Researcher: The target is a MazG nucleotide pyrophosphohydrolase domain-containing protein from Actinomycetes.
Target sequence: MTPEQWATVRRLADWLDAANGSGEQETAMRLMKLGEETGEVMQAYIGTTGQNPRKGRTHSASDVADELCDVILTAAVALHRFTDDPAAALDRKIRQVALRSLPSAADAVD
Starting binder, a 72-residue minibinder: MLSDEEIERIAREEILKHALPKHKATLIFFLAPNRNIIALFAGLEPGADLSEEDVRAGARKTISEMKNYVSF

A model of the two together, with the target as the first chain:
Amino acid sequence: MTPEQWATVRRLADWLDAANGSGEQETAMRLMKLGEETGEVMQAYIGTTGQNPRKGRTHSASDVADELCDVILTAAVALHRFTDDPAAALDRKIRQVALRSLPSAADAVD
Amino acid sequence: MLSDEEIERIAREEILKHALPKHKATLIFFLAPNRNIIALFAGLEPGADLSEEDVRAGARKTISEMKNYVSF
Repeated sequence: MTPEQWATVRRLADWLDAANGSGEQETAMRLMKLGEETGEVMQAYIGTTGQNPRKGRTHSASDVADELCDVILTAAVALHRFTDDPAAALDRKIRQVALRSLPSAADAVD
Repeated sequence: MLSDEEIERIAREEILKHALPKHKATLIFFLAPNRNIIALFAGLEPGADLSEEDVRAGARKTISEMKNYVSF
């Protein structure tokens, strides 16, 4: 995520604080909304499969991508409640996961 | 004094009765098993003893806040 994108996410977080409050209840609600958004990803994916033959295919791959983006944005907004530097927190986590889970570029074999 | 299992059962009952269908799974998963979140929405301290009335009040408040929550 770019610095400009992080600046926009901070503005969204400030907007939500203005609309909903900024206390512990808002923090809990914001995290519960993240859970709801995750459920919507799965509903969209189910809709691409045509699992209910009476309904057919109700969703596309771009609908799933949109729901995943909502999850990413919701999480990035919520992260502002738990760190003063959400970009650095995410960067540290990415590096940590890559180090434990991916071979190094020098050791990678095609 | 209600056990954690009784608290969860009462909160789940409120969710099934009063929450919008699209919120039920989230509230059952994240609210009902979490007595301190129920207490928070009931206006009580973490670790407070919760009466049945407290559990219902906390669950109903959370349900209402979720219905009225402003999101992008």
All structures here are computed models, and every verdict on binding is a prediction resting on how the modelled interface scores, not a measurement. The starting binder is the first reference. What happens to predicted affinity for the target when S71F is introduced into its C-terminal loop?

Modeller: Ser71 makes only slight contact with the target's Trp15, Leu16 and Lys33. Predicted affinity falls, so the reference stays as it is. The model doesn't settle Phe71 into a definite position, so the contacts can't explain the loss. All they show is that the added aromatic bulk finds no dependable partner.

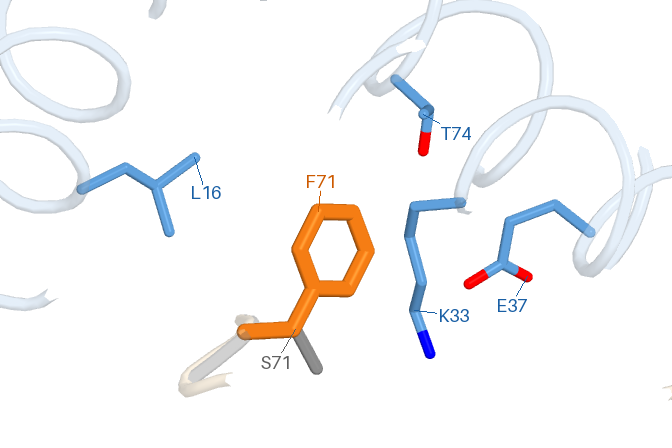
Close-up of S71F, with the old side chain in gray, the new one in orange and target residues Leu16, Lys33, Glu37 and Thr74 in blue. Each close-up shows one of several predicted models, with close polar atoms joined by dashes; some don't hold up in repeat predictions, and the text doesn't count them.

Researcher: Next is Y69E, in the same loop. Can it be regarded as beneficial for predicted engagement of the target?

Modeller: Tyr69 packs against the target's Asn20, Glu26, Met29 and Lys33, and hydrogen-bonds to Glu26. Yes, the mutation is predicted to be beneficial, and this candidate becomes the reference. Glu69 hydrogen-bonds to the target's Asn20 and packs on Asn20 and Met29, while the binder's Met66 now also packs on Met32. A polar side chain probably suits Asn20, but Glu69 also sits near the target's Glu26, a like charge that should count against it. The contacts explain the gain only in part.

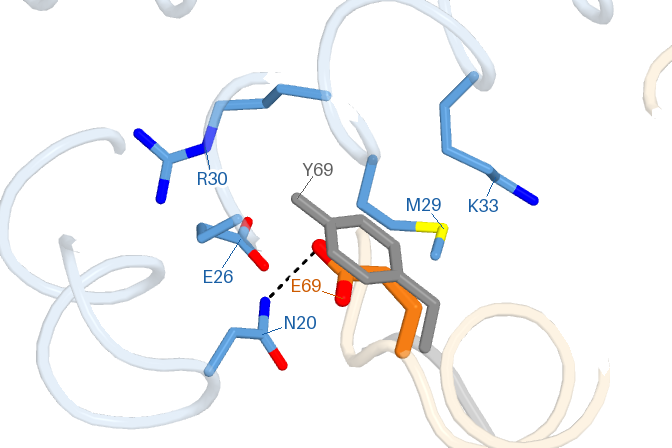
Close-up of Y69E beside target residues Asn20, Glu26, Met29, Arg30 and Lys33.

Researcher: Now K22E, on helix 2, together with S71F again, this time alongside Glu69. Would this candidate be expected to bind better or worse than the reference?

Modeller: Lys22 lightly touches the target's Glu36, and Ser71 lightly touches Trp15 and Leu16. The prediction is neither; it comes out about the same, and the reference is kept. Glu22 still only grazes Glu36, and Phe71 makes faint contact with Trp15, Leu16 and Lys33. Both positions probably sit at the edge of the interface, where little is at stake. S71F looked harmful in the starting binder, so its effect may depend on its surroundings.

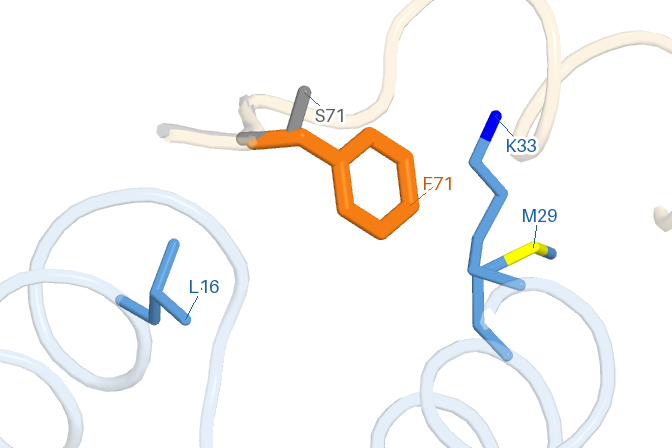
Close-up of S71F beside target residues Leu16, Met29 and Lys33.

Researcher: Could you check whether E69R with V70K, neighbours in the C-terminal loop, is predicted to give the target a stronger partner than the reference?

Modeller: Glu69 has its hydrogen bond to the target's Asn20 and packs on Asn20 and Met29. Val70 packs on Trp15 and Ala19, and its backbone hydrogen-bonds to Asn20. The prediction is no, a weaker partner, so the reference stands. Arg69 forms a salt bridge with the target's Glu26 and packs on Met29, but loses Asn20 and lies close to Arg30, another positive charge. Lys70 keeps Val70's contacts. Repulsion from Arg30 may outweigh the new salt bridge, though the pair can't be separated here.

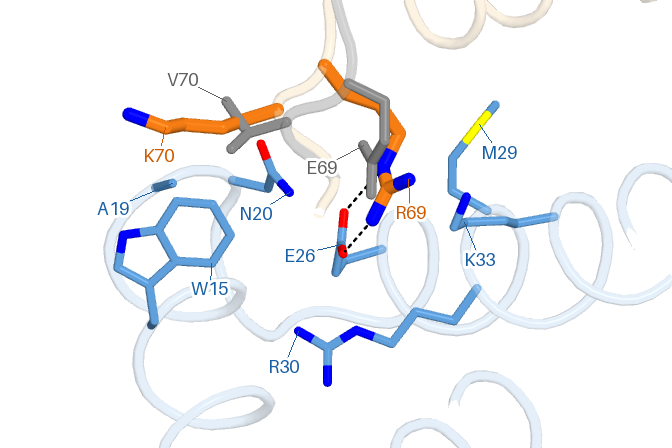
Close-up of E69R and V70K beside target residues Trp15, Ala19, Asn20, Glu26, Met29, Arg30 and Lys33.

Researcher: How would you classify the predicted effect on interface affinity of I37L, on helix 3, combined with E65R, on helix 4: enhancing, neutral or detrimental?

Modeller: Ile37 has no steady contact with the target, and Glu65 only brushes Met29. The pair is predicted to be enhancing, and this candidate is the new reference. Leu37 lightly touches the target's Ala28 and Met32. Arg65 does much more: it forms a salt bridge with Glu26, hydrogen-bonds to Gln25 and to the backbone of Asn20, and packs on Gln25, Glu26 and Met29. Placing a positive charge beside Glu26 is the likelier source of the gain, but the two mutations arrived together.

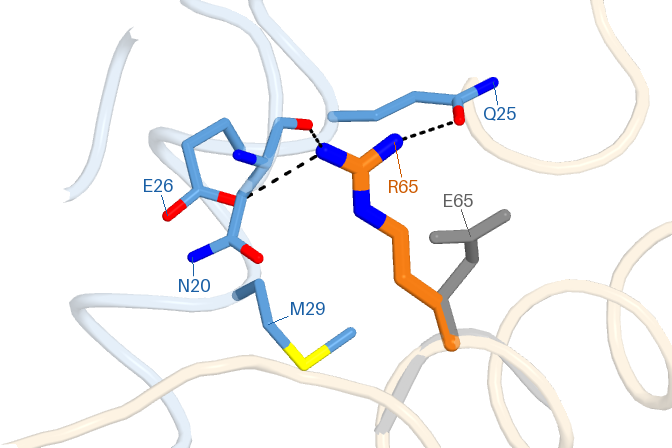
Close-up of E65R beside target residues Asn20, Gln25, Glu26 and Met29.

Researcher: Is L40Q, on helix 3, predicted to strengthen or weaken binding to the target?

Modeller: Leu40 packs on the target's Glu24 and Gln25, and its backbone hydrogen-bonds to Gln25. The mutation is predicted to weaken binding, and by a large margin, so the reference doesn't change. Gln40 keeps that backbone bond and its side chain gains a hydrogen bond to the backbone of Glu24, but it no longer packs on Gln25. The likely reading is that a greasy side chain is worth more here than an extra polar contact.

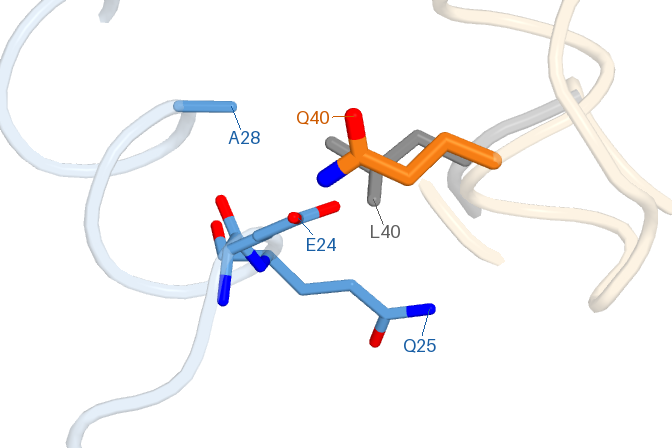
Close-up of L40Q beside target residues Glu24, Gln25 and Ala28.

Researcher: What happens to predicted affinity when F41Y, on helix 3, and T62I, on helix 4, are introduced together?

Modeller: Phe41 packs on the target's Gln25, Ala28, Met29 and Met32, while Thr62 lightly touches Met29 and Met32. Predicted affinity falls, and the reference remains. The side chain of Tyr41 hydrogen-bonds to the backbone of Gln25 and Met29, but packs only on Gln25 and Ala28. Ile62 packs on both methionines, and the binder's Arg65 loses its hydrogen bond to Gln25. The more polar Tyr41 may give up useful contact with the methionines, though neither mutation can be blamed alone.

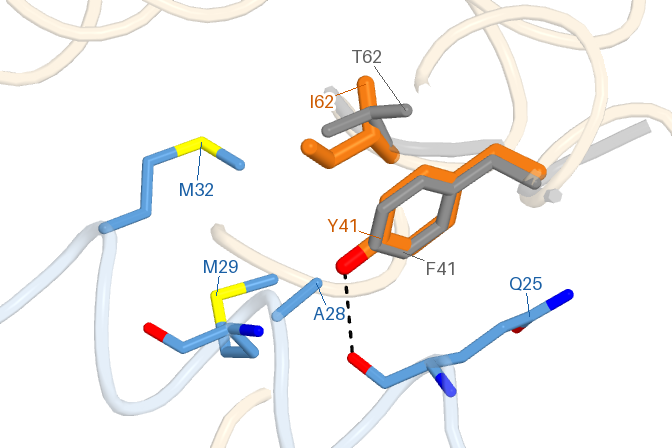
Close-up of F41Y and T62I beside target residues Gln25, Ala28, Met29 and Met32.

Researcher: Can F72E, at the binder's last residue, be regarded as beneficial for predicted engagement of the target?

Modeller: Phe72 packs on the target's Leu16, Leu73 and Val77. No, the mutation is predicted to be strongly detrimental, and the reference is unchanged. Glu72 manages only faint contact with Trp15, Leu16, Glu37, Leu73 and Val77, although the binder's Leu37 now packs on Met32. A negative charge is probably a poor substitute for an aromatic ring in this greasy pocket.

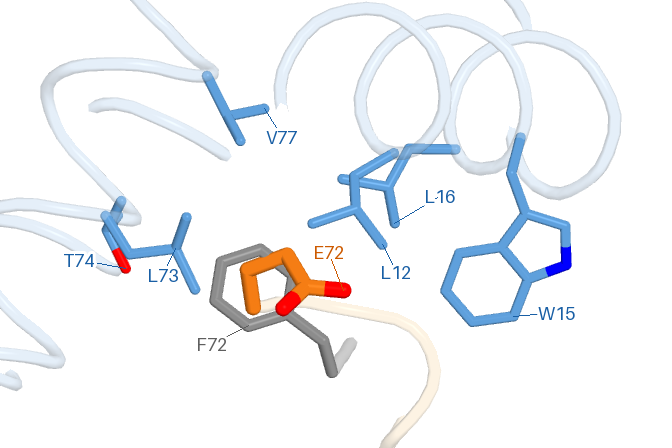
Close-up of F72E beside target residues Leu12, Trp15, Leu16, Leu73, Thr74 and Val77.

Researcher: On helix 4, T62G and R65S come together. Would this candidate be expected to bind better or worse than the reference?

Modeller: Thr62 lightly touches the target's Met29 and Met32. Arg65 holds the salt bridge with Glu26, the hydrogen bonds to Gln25 and the backbone of Asn20, and packing on Gln25, Glu26 and Met29. The prediction is worse than the reference, which stays. Gly62 and Ser65 each make only slight contact with Met29. Losing the long, charged arginine side chain probably matters, but glycine could contribute too.

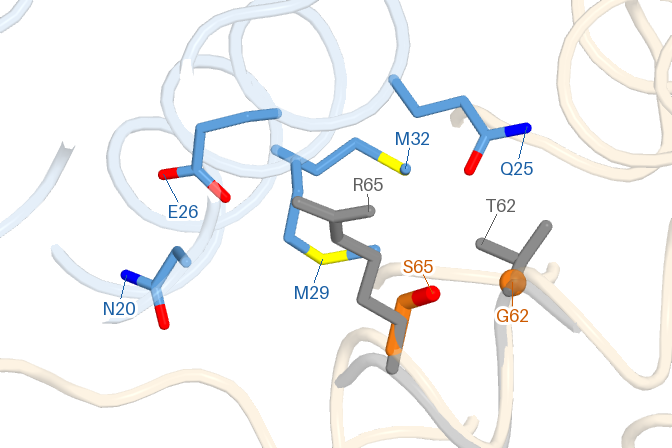
Close-up of T62G and R65S beside target residues Asn20, Gln25, Glu26, Met29 and Met32.

Researcher: Does T62F on helix 4, paired with E69R in the loop, give the target a stronger predicted partner than the reference?

Modeller: Thr62 has its light contacts with the target's Met29 and Met32; Glu69 has its hydrogen bond to Asn20 and packing on Asn20 and Met29. The prediction is no, a much weaker partner, and the reference holds. Phe62 packs on both methionines, and Arg69 again pairs with Glu26 while sitting near the target's Arg30. Around them, the binder's Lys22 and His23 gain contacts with Glu36, but Phe30 loses Gly35, Phe41 loses Met32 and Arg65 loses its packing on Gln25. The bulk of Phe62 may be disturbing its neighbours, though the pair leaves this open.

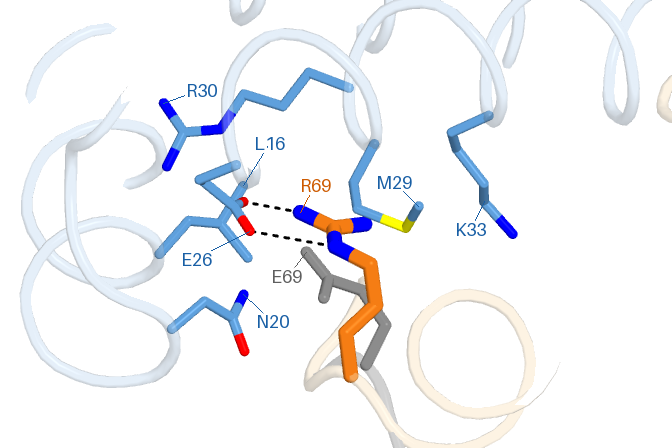
Close-up of E69R beside target residues Leu16, Asn20, Glu26, Met29, Arg30 and Lys33.

Researcher: Take R65E by itself. Is its predicted effect on interface affinity enhancing, neutral or detrimental?

Modeller: Arg65 still has the contacts just described with the target's Asn20, Gln25, Glu26 and Met29. The mutation is predicted to be detrimental, so the reference is retained. Glu65 only skims Met29; the salt bridge and both hydrogen bonds are gone. This single change isolates position 65 and supports the idea that arginine earns its place there, probably through its positive charge near Glu26.

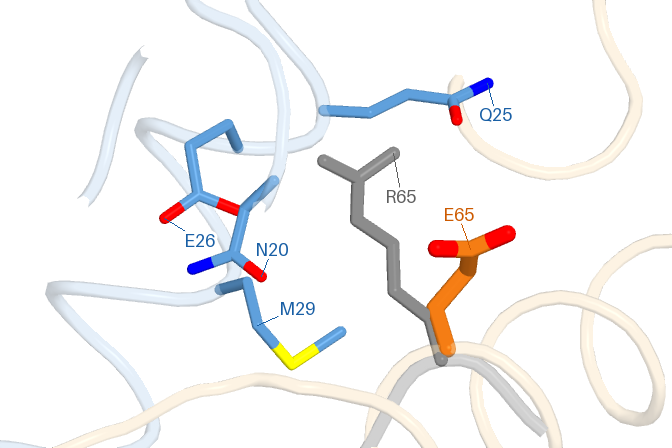
Close-up of R65E beside target residues Asn20, Gln25, Glu26 and Met29.

Researcher: Is the combination of L27T, on helix 2, and L40F, on helix 3, predicted to strengthen or weaken binding?

Modeller: Leu27 lightly touches the target's Met32; Leu40 packs on Glu24 and Gln25, with its backbone bonded to Gln25. The pair is predicted to weaken binding greatly, and the reference stays put. Neither Thr27 nor Phe40 is placed reliably in the model, so there are no new contacts to interpret. Phenylalanine may simply be too large for the site leucine fills, but that remains a guess while L27T is also present.

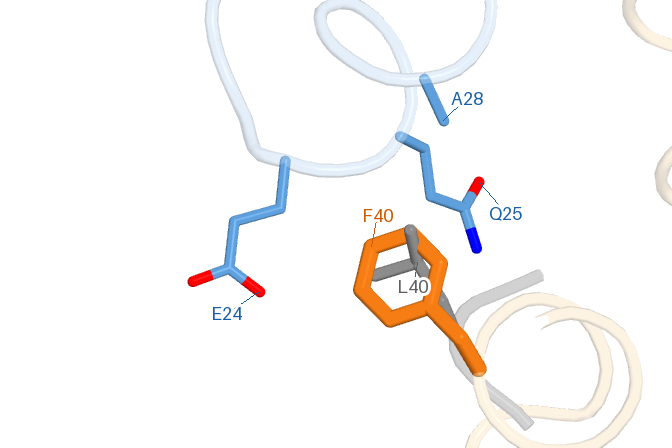
Close-up of L40F beside target residues Glu24, Gln25 and Ala28.

Researcher: What happens to predicted affinity when T26A, on helix 2, is introduced with E69L, in the loop?

Modeller: Thr26 packs on the target's Met32 and Glu36, and Glu69 on Asn20 and Met29, with a hydrogen bond to Asn20. Predicted affinity falls sharply, leaving the reference in place. Ala26 keeps Glu36 but loses Met32. Leu69 packs on Asn20, Met29 and Lys33 but can't hydrogen-bond through its side chain. Losing that polar link to Asn20 may hurt, as may the smaller residue at 26; the result doesn't divide the blame.

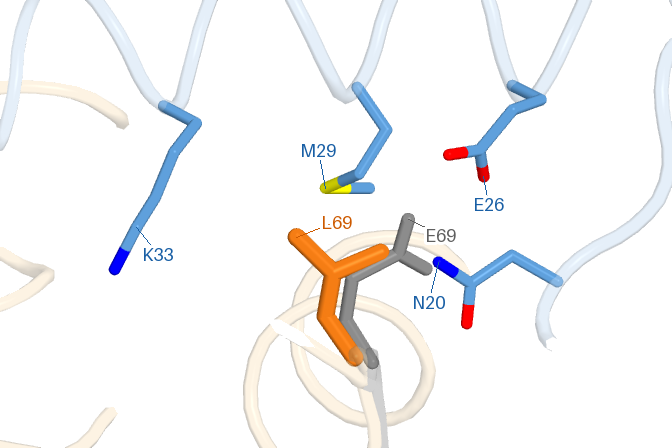
Close-up of E69L beside target residues Asn20, Glu26, Met29 and Lys33.

Researcher: Can E69Q, which removes the charge at that loop position but keeps a similar size, be regarded as beneficial?

Modeller: Glu69 hydrogen-bonds to the target's Asn20, packs on Asn20 and Met29, and lies near the like-charged Glu26. No, the mutation is predicted to be inconsequential, and the reference is kept. Gln69 packs on the same two residues and hydrogen-bonds to Glu26 instead of Asn20. One polar contact has probably been traded for another, with relief from the like charge as part of the exchange.

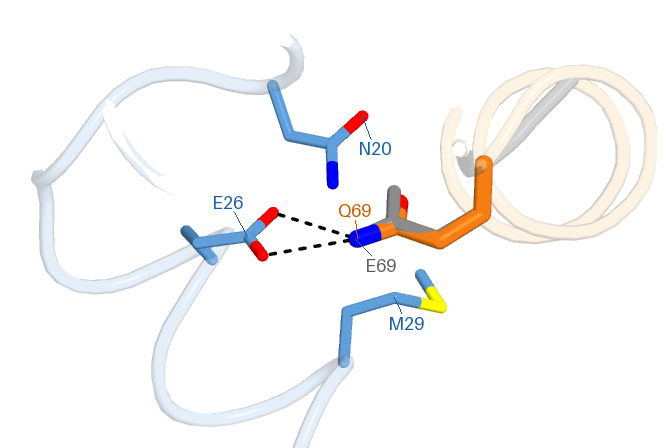
Close-up of E69Q beside target residues Asn20, Glu26 and Met29.

Researcher: Would K61H, on helix 4, be expected to bind better or worse than the reference?

Modeller: Lys61 only grazes the target's Gln25. The prediction is neither; it is about the same, so the reference carries on. His61 forms a hydrogen bond to Gln25, yet that brings no visible benefit. One polar contact at this position probably adds little.

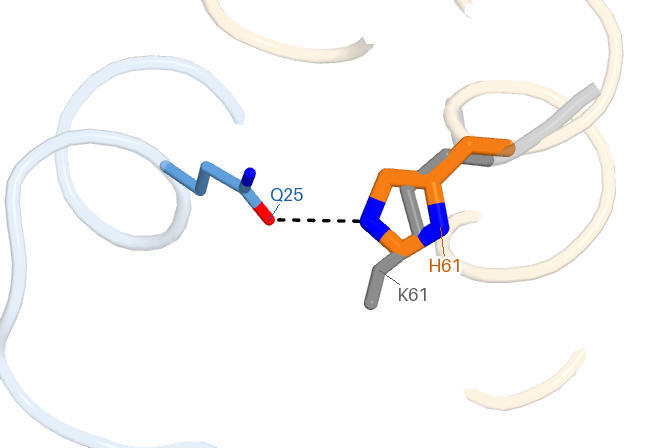
Close-up of K61H beside target residue Gln25.

Researcher: Could you check whether M66F, on helix 4, with S71N, in the loop, is predicted to make a stronger partner than the reference?

Modeller: Met66 packs on the target's Met29, and Ser71 lightly touches Trp15 and Leu16. The prediction is yes, a stronger partner, and this candidate becomes the reference. Phe66 packs on Met29, Met32 and Lys33, while Asn71 makes only faint contact with Trp15, Leu16 and Lys33. The binder's Leu37 now packs on Met32, though Arg65 no longer packs on Gln25. The broader aromatic surface of Phe66 is the likelier cause, but S71N can't be ruled out.

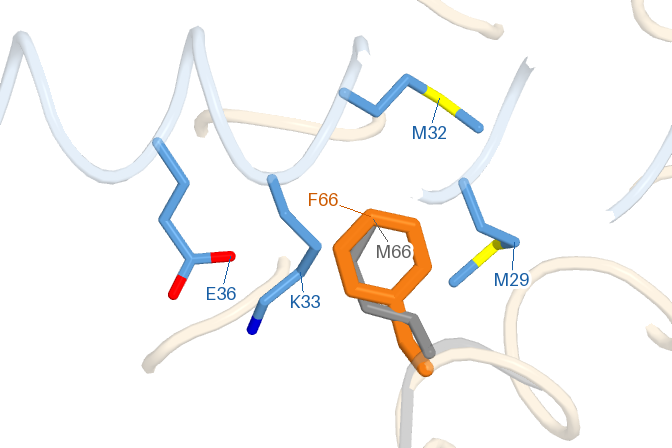
Close-up of M66F beside target residues Met29, Met32, Lys33 and Glu36.

Researcher: How would you classify K22Y, on helix 2, with V70N, in the loop: enhancing, neutral or detrimental to predicted affinity?

Modeller: Lys22 lightly touches the target's Glu36. Val70 packs on Trp15 and Ala19, with its backbone bonded to Asn20. The pair is predicted to be detrimental, so the reference is unchanged. Tyr22 still only brushes Glu36. Asn70 keeps the backbone bond and adds a side-chain hydrogen bond to Asn20, but loses its packing on Trp15; the binder's Phe72 gains Leu12. Swapping a greasy side chain for a polar one beside Trp15 may be the cost, with K22Y a possible contributor.

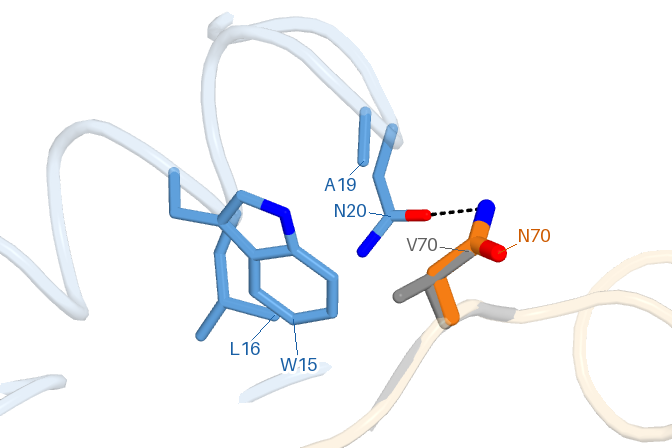
Close-up of V70N beside target residues Trp15, Leu16, Ala19 and Asn20.

Researcher: Is R65Q, on helix 4, predicted to strengthen or weaken binding to the target?

Modeller: Arg65 has its salt bridge with the target's Glu26, hydrogen bonds to Gln25 and the backbone of Asn20, and packing on Met29. The mutation is predicted to weaken binding, and the reference stays. Gln65 retains only the packing on Met29, while the binder's Lys61 picks up a hydrogen bond to Gln25. A neutral side chain can't form the salt bridge with Glu26, which probably accounts for much of the loss.

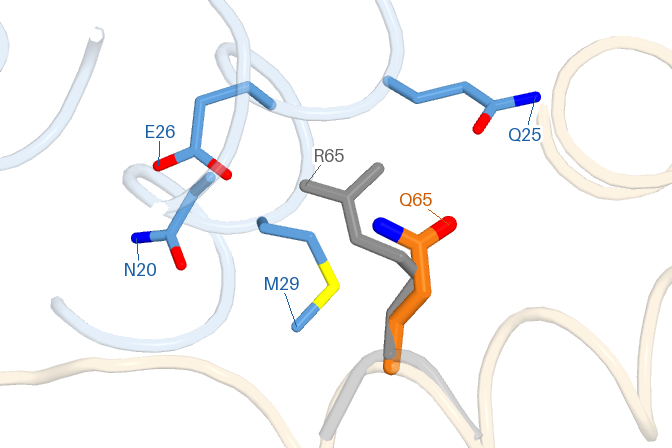
Close-up of R65Q beside target residues Asn20, Gln25, Glu26 and Met29.

Researcher: Which design is the overall best, and what does this target want from a binder?

Modeller: The best is the candidate that brought in M66F and S71N, on top of Y69E, I37L and E65R. It is predicted to bind far better than the starting binder.
Final binder sequence: MLSDEEIERIAREEILKHALPKHKATLIFFLAPNRNLIALFAGLEPGADLSEEDVRAGARKTISRFKNEVNF

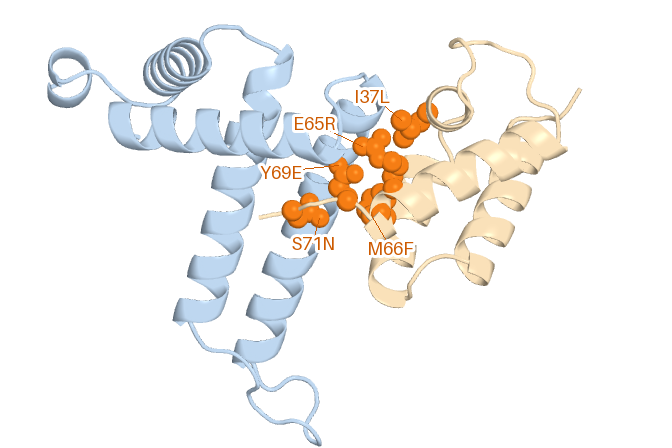
The whole final complex, with the target in pale blue, the binder in pale orange and the side chains that differ from the start as orange spheres.

Modeller: The predictions favor greasy side chains against the target's hydrophobic surface. Leucine at binder position 40 and phenylalanine at 72 look most important: L40Q and F72E each carry a large predicted loss on their own. Phenylalanine at 41 and valine at 70 also look worth keeping, though their replacements were only tried in pairs. Phenylalanine at 66 is favored over methionine, with the caveat that S71N came with it.

Position 65 wants arginine, which reaches the target's Glu26, Gln25 and Asn20. Glutamate and glutamine there are each predicted to be worse alone, as is serine alongside T62G. Position 69 suits glutamate or glutamine, which look equivalent. Tyrosine is predicted to be worse than glutamate, and arginine and leucine appear only in losing pairs.

What to avoid, then, is a polar or charged side chain where the binder meets greasy residues, and the loss of positive charge at 65. Thr62 is best left alone for now, since glycine, isoleucine and phenylalanine all sit in losing pairs. Position 61 tolerates histidine, and position 22 tolerates glutamate, at least alongside S71F. New hydrogen bonds are no guarantee either: L40Q gains one and is still predicted to bind far worse.